A minibinder against an acidic surface of ferredoxin

The binder covered a surface of ferredoxin, a small iron–sulfur electron carrier, made up mostly of loops and the edge of a helix. Acidic side chains lay there alongside exposed backbone and a few nonpolar residues.

Target sequence: MADNSNKVPENVSGSYYVDEECIGCELCVDTAPDNFKMAEDGTHAYVYKQPEGDSETELSDEALSSCPVDAIGDDG

Starting sequence of the 76-residue minibinder: RKYKYKYTSSNYVFKERVEGYTLPARYNEKKKKITYAIYDRKKKRVVLRGTYDGDLEDFDEVIDIMFDLFEEILNQ

Computed backbone of the complex, before any changes:
């Protein structure tokens, strides 16, 4: 379960976030590219835009459920 | 080479991109946990993941194990 007290610093404000458990596998960026992006150094992902509309929300929820380390939360 | 660098105050990061796969590994110093995944970028699927209890010296061994498992995946 993602830890909303341990979010990576680049997340924009909102319900969705990446926490520090992220290992940088890139799956979430490939799944929901409108909402997740890799940090410049490639070490982790972050939410750069909160999901807008049903399509982005669906893909963001898929990224959350598919994360191999459960580093994506929606309780931010 | 085996240690990438300290990403946050409590995380050490390794990541390599090989043959259409992404191979991230991370050591969490607070939890004494090492986590890795083997991500197939073409299929957008995590093929394998593992979690080990250990210390920073064990991190190098887990990275070696991850690459051994990766070679098995490539060779069948």
């Amino acid at each position: 379960m993602a830890d909303n007290s341990n979010k990576v610093p680049e997340n924009v404000s909102g319900s969705y976030y990446v926490d520090e458990e992220c290992i940088g596998c890139e799956l979430c960026v490939d799944t929901a590219p409108d909402n997740f992006k890799m940090a410049e150094d490639g070490t982790h992902a972050y939410v750069y835009k909160q999901p807008e509309g049903d399509s982005e929300t669906e893909l963001s929820d898929e990224a959350l459920s598919s994360c191999p380390v459960d580093a994506i939360g929606d309780d931010g | 080479r085996k240690y990438k660098y300290k990403y946050t105050s409590s995380n050490y990061v390794f990541k390599e991109r090989v043959e259409g796969y992404t191979l991230p590994a991370r050591y969490n110093e607070k939890k004494k946990k090492i986590t890795y995944a083997i991500y197939d970028r073409k299929k957008k699927r995590v093929v394998l993941r593992g979690t080990y209890d250990g210390d920073l010296e064990d991190f190098d061994e887990v990275i070696d194990i991850m690459f051994d498992l990766f070679e098995e995946i490539l060779n069948q």

All structures and outcomes here were computed rather than measured, so each statement about binding is a prediction drawn from a modeled interface.

The starting design met the target mainly through its strands. Binder K15, R17 and T22 converged on target E26, while binder P24 and R26 rested against target I23. Binder Y39 lay across target C25, E26 and L27, and binder V46 and R49 met target P68. Each trial altered the incumbent, the best design so far, and was judged against it. All changes refer to binder residues.

The first trial, Y39R, was predicted to diminish binding greatly. Besides covering target C25, E26 and L27, the tyrosine had formed a hydrogen bond with target D30. With arginine, the binder could not be placed reliably. A positive charge might seem suited to these acidic neighbors, but it apparently could not replace the broad aromatic ring.

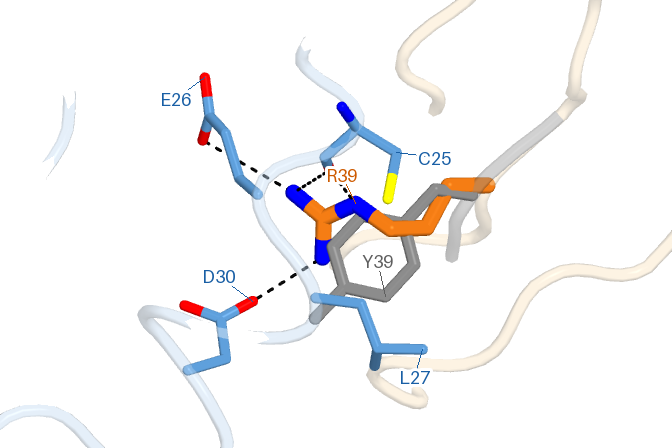
Y39R is shown beside target C25, E26, L27 and D30, with the old side chain in gray, the new one in orange and target residues in blue. Dashes in these pictures mark polar contacts in a single prediction; the discussion ignores those that don't recur across predictions.

A37E gave a poorer predicted binder. The alanine had only grazed target I23, whereas glutamate pressed against both I23 and P68, and binder R49 lost its hydrogen bond to the target P68 backbone. The added contact probably came at the cost of putting a carboxylate between nonpolar side chains on an already acidic protein.

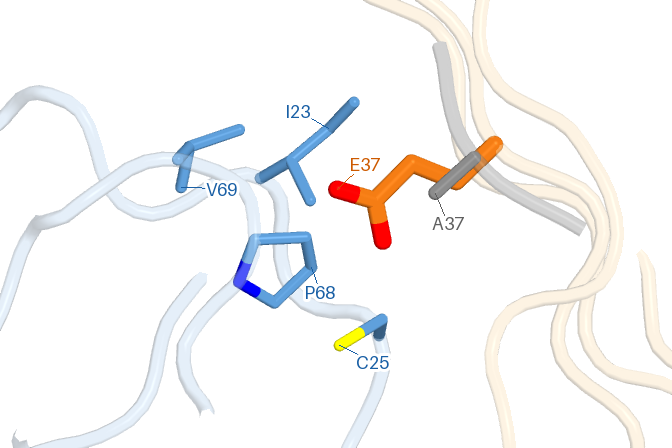
A37E is shown with target I23, C25, P68 and V69.

With Y36A, predicted binding was essentially unchanged. The tyrosine had scarcely reached target I23, and alanine made no lasting contact with the target. This ring seemed to contribute little to the interface, and the starting design remained the incumbent.

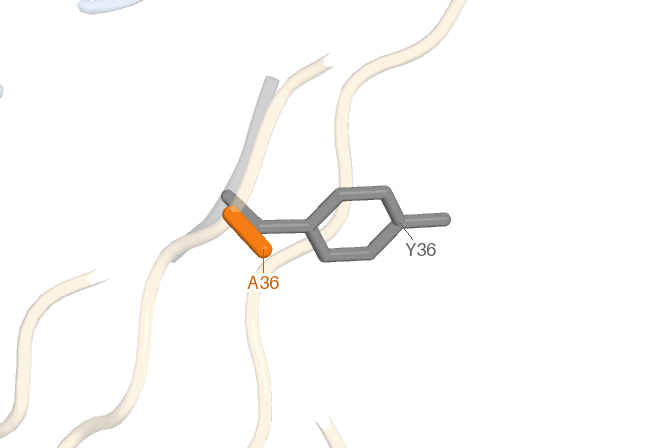
Y36A is shown with no target residue near enough to be drawn.

K44I was predicted to boost binding and was carried forward. Both side chains lay against target D30. Elsewhere, binder K6 gained a hydrogen bond to the target D41 backbone and binder T8 met target T43, while some contacts with target E26 and H44 disappeared. Isoleucine favors strands and may have steadied this one, but the local contacts did not explain the gain.

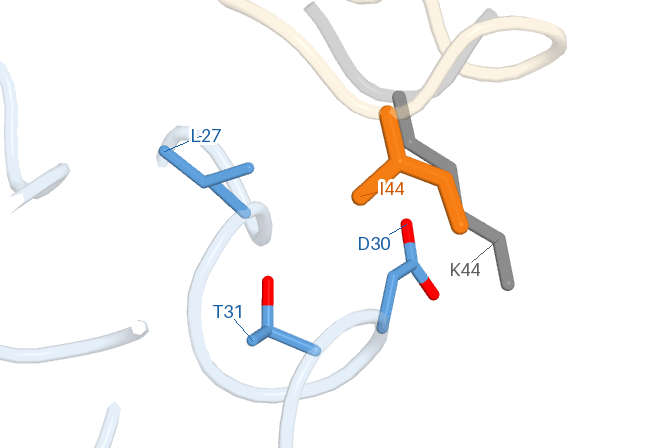
K44I is shown with target L27, D30 and T31.

Predicted binding was sharply reduced by K15A/Y39R, and no dependable model of the complex emerged. Binder K15 had formed a salt bridge with target E26 and hydrogen bonds with the backbone of target G24 and G42, none of which an alanine side chain can supply. Since Y39R had already been very damaging alone, the cost of losing the lysine could not be separated out.

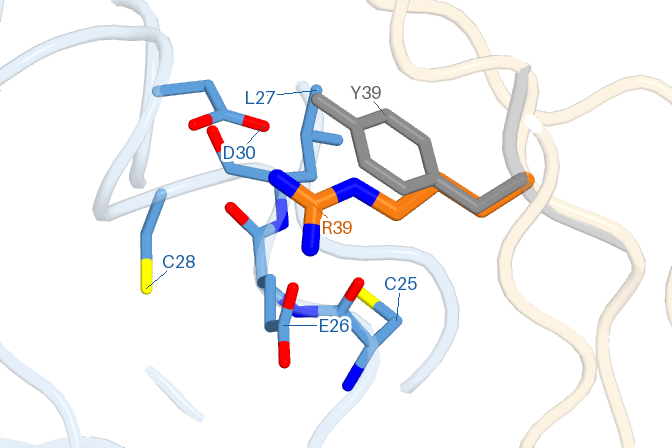
Y39R is shown with target C25, E26, L27, C28 and D30, with the variant laid onto the earlier design's pose.

R26P/N28L produced a much poorer predicted binder, whose position on the target was uncertain. Binder R26 had made hydrogen bonds to the backbone of target C22 and T43, while binder N28 only brushed target E21. Proline lacks the backbone hydrogen used in strand pairing and may have distorted the sheet, although neither change was tested alone.

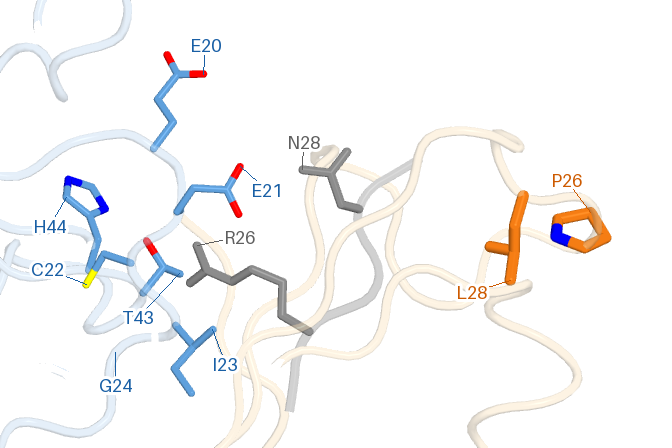
R26P/N28L is shown with target E20 through G24, T43 and H44, with the variant laid onto the earlier design's pose.

R26Y/R49K was predicted to diminish binding. Tyrosine gave up the arginine's hydrogen bonds to target C22 and T43, bonded to the target E20 backbone instead, and lay against target E21 and I23. Binder K49 reproduced the contacts of R49 with target P68. The larger rearrangement was thus at binder position 26, but either change could have caused the loss.

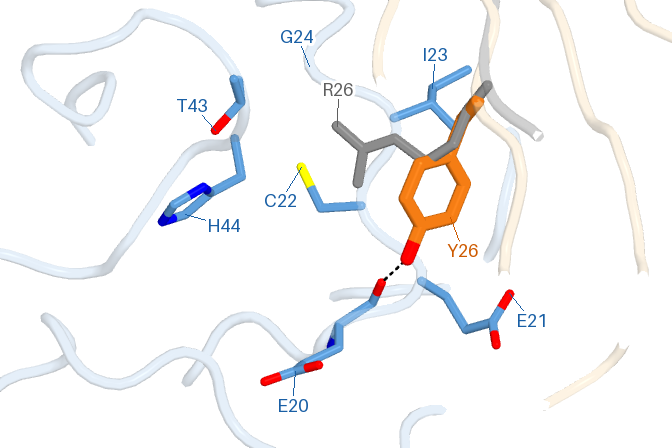
R26Y is shown with target E20 through G24, T43 and H44.

Y39V reduced predicted binding. Valine still touched target C25 and L27, but lost the tyrosine's contacts with target E26 and D30, including the hydrogen bond. Neighboring binder residues picked up contacts without making good the deficit. A small nonpolar side chain seemed able to do only part of the tyrosine's job.

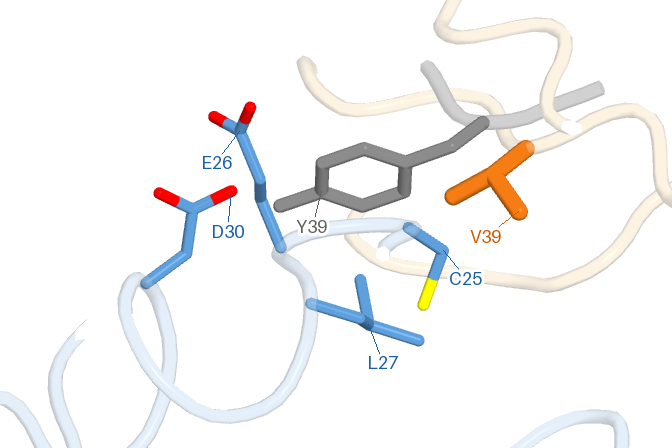
Y39V is shown with target C25, E26, L27 and D30.

R17K/D55S left predicted binding about the same and was not kept. Lysine preserved the salt bridge to target E26, and binder position 55, in a loop, had no persistent contact with the target as either residue. Neither change did much to the chemistry of the interface.

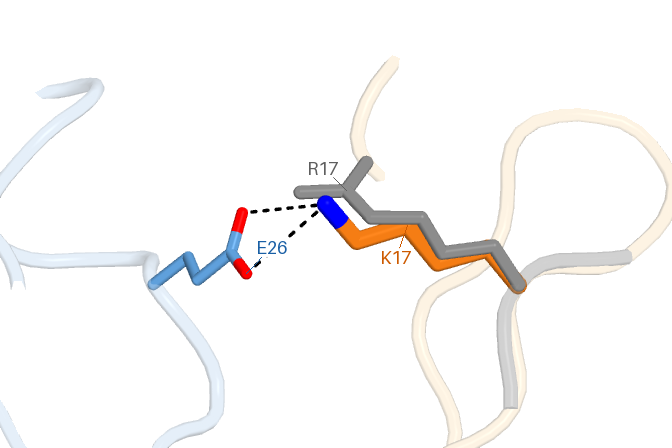
R17K is shown with target E26.

V46G was predicted to diminish binding severely. The valine had rested on target P68, while glycine left that contact behind and came only marginally near target L27. The likely costs were an uncovered nonpolar patch and a looser strand, since glycine has no side chain and a very flexible backbone.

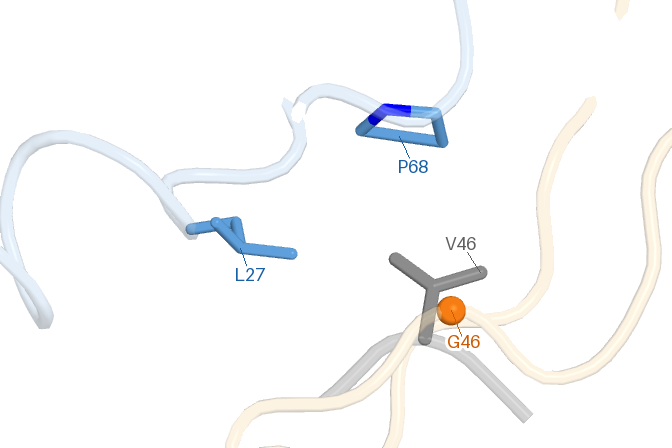
V46G is shown with target L27 and P68.

The R26K/Y39W variant was a poorer predicted binder. Lysine kept the hydrogen bond to the target C22 backbone but exchanged target T43 for E20. Tryptophan covered the same target residues as tyrosine, yet bonded to the C25 backbone in place of D30, and binder I44 lost contact with target D30. Similar side chains can put their donors in different places, which may have mattered at either site.

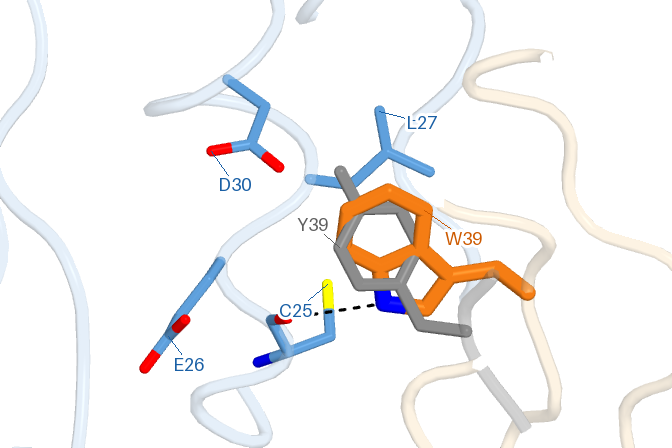
Y39W is shown with target C25, E26, L27 and D30.

Predicted binding was improved by R26M, which joined K44I in the incumbent. Methionine surrendered the arginine's hydrogen bonds to the target backbone and settled against target E21 and I23. Nearby, binder N11 gained a hydrogen bond to the target E20 backbone, and binder N28 gained one to target E21. A flexible nonpolar chain plausibly suited target I23 while letting its neighbors supply the polar contacts.

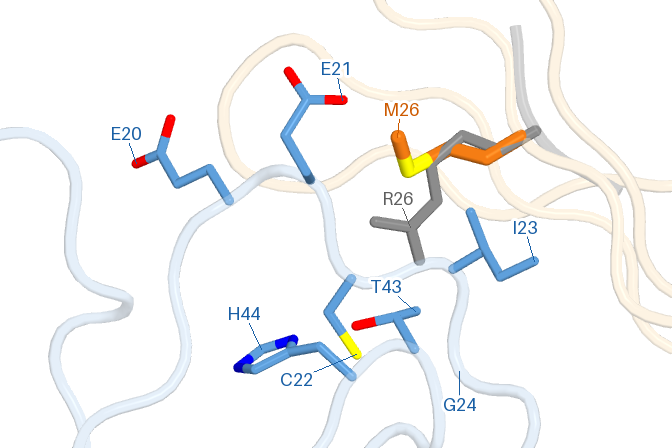
R26M is shown with target E20 through G24, T43 and H44.

R17Y/T35N yielded a better predicted binder, and both changes were carried forward. At target E26, tyrosine replaced the arginine's salt bridge with a hydrogen bond and close packing. Binder position 35 shifted its contact from target I23 to V69, and binder I44 drew back from target D30. Either new side chain, or both, could have accounted for the gain.

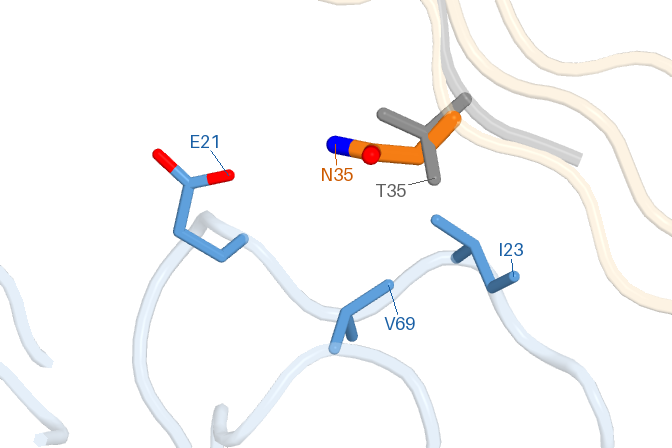
T35N is shown with target E21, I23 and V69.

Y39K/I44A was predicted to diminish binding. The tyrosine had lain against target L27 and D30 and formed a hydrogen bond with the latter. Lysine touched target C25 and L27, bonded to the C25 backbone and formed a salt bridge with target D30. Binder position 44 only skimmed the target before and after. These contacts did not explain the loss, which may have reflected the missing ring, a less stable strand or both.

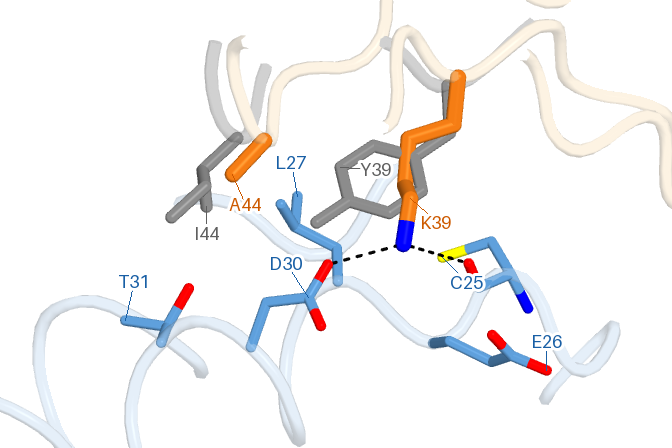
Y39K/I44A is shown with target C25, E26, L27, D30 and T31.

With K15L/Y39Q, predicted binding was greatly reduced, and the binder had no well-defined placement. The pair removed both the lysine's polar links to target G24, E26 and G42 and the ring that covered target L27 and D30. How the damage was shared between them remained unknown.

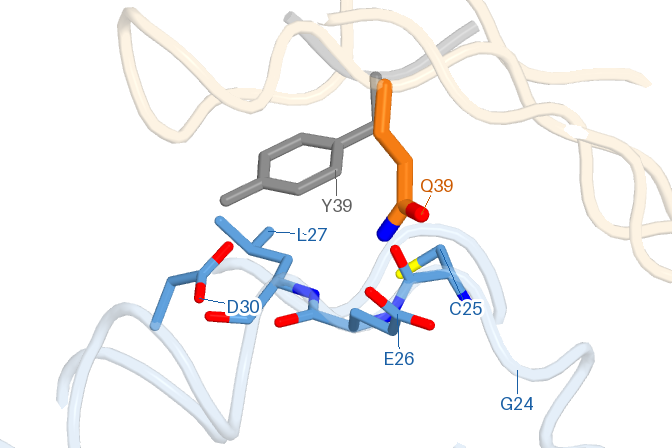
Y39Q is shown with target G24, C25, E26, L27 and D30, with the variant laid onto the earlier design's pose.

The reversion M26R made a poorer predicted binder. Arginine recovered its hydrogen bonds to the backbone of target C22 and T43 and still touched target I23, but lacked methionine's contact with target E21. Those bonds may not have repaid the cost of stripping water from a charged group. Methionine was thus preferred to arginine in two different backgrounds.

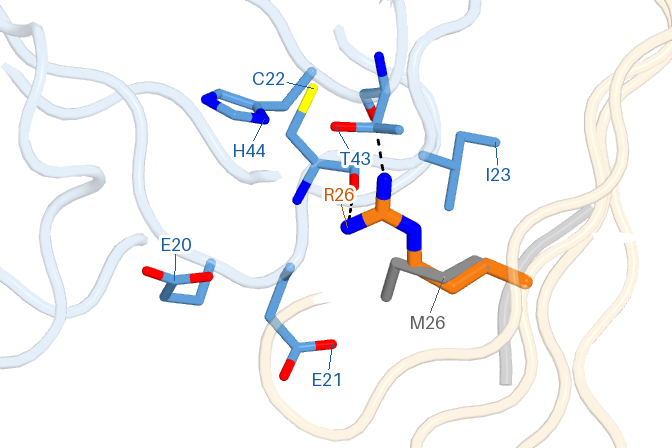
M26R is shown with target E20 through I23, T43 and H44.

The best design overall carried R17Y/R26M/T35N/K44I and was a far better predicted binder than the starting design, with a confidently modeled interface.

Final sequence: RKYKYKYTSSNYVFKEYVEGYTLPAMYNEKKKKINYAIYDRKKIRVVLRGTYDGDLEDFDEVIDIMFDLFEEILNQ

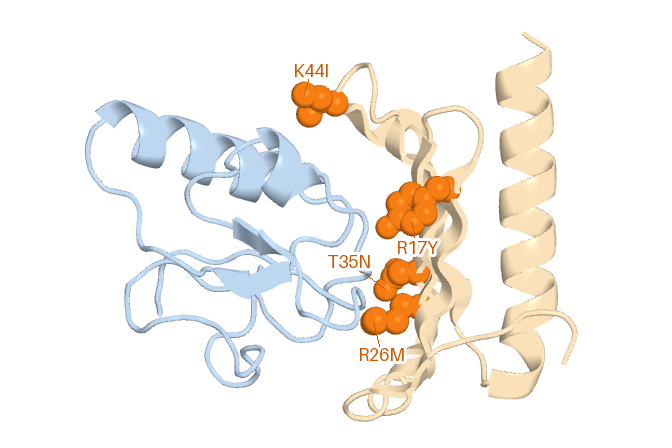
The whole final complex is shown with the target in pale blue, the binder in pale orange and the side chains that differ from the start as orange spheres.

Against this surface, the predictions favored a binder that covered the nonpolar target residues I23, L27 and P68 while offering polar partners to the acids around them. The clearest evidence supported tyrosine at binder position 39, spanning target L27 and D30, valine at position 46 against target P68, and methionine at position 26 against target E21 and I23. Isoleucine was preferred to lysine at binder position 44, on the rim. Binder Y17 and N35, facing target E26 and V69, were favored as a pair. Binder K15 and R49 kept their hydrogen bonds to the target backbone, and K15 its salt bridge to target E26, although neither was changed alone.

The predictions argued against replacing binder Y39, placing an acid at position 37 or stripping position 46 to glycine, and less certainly against proline in the strand at position 26. Despite the target's acidity, they did not reward positive charge for its own sake: every step that improved predicted binding included replacing a lysine or arginine with an uncharged residue.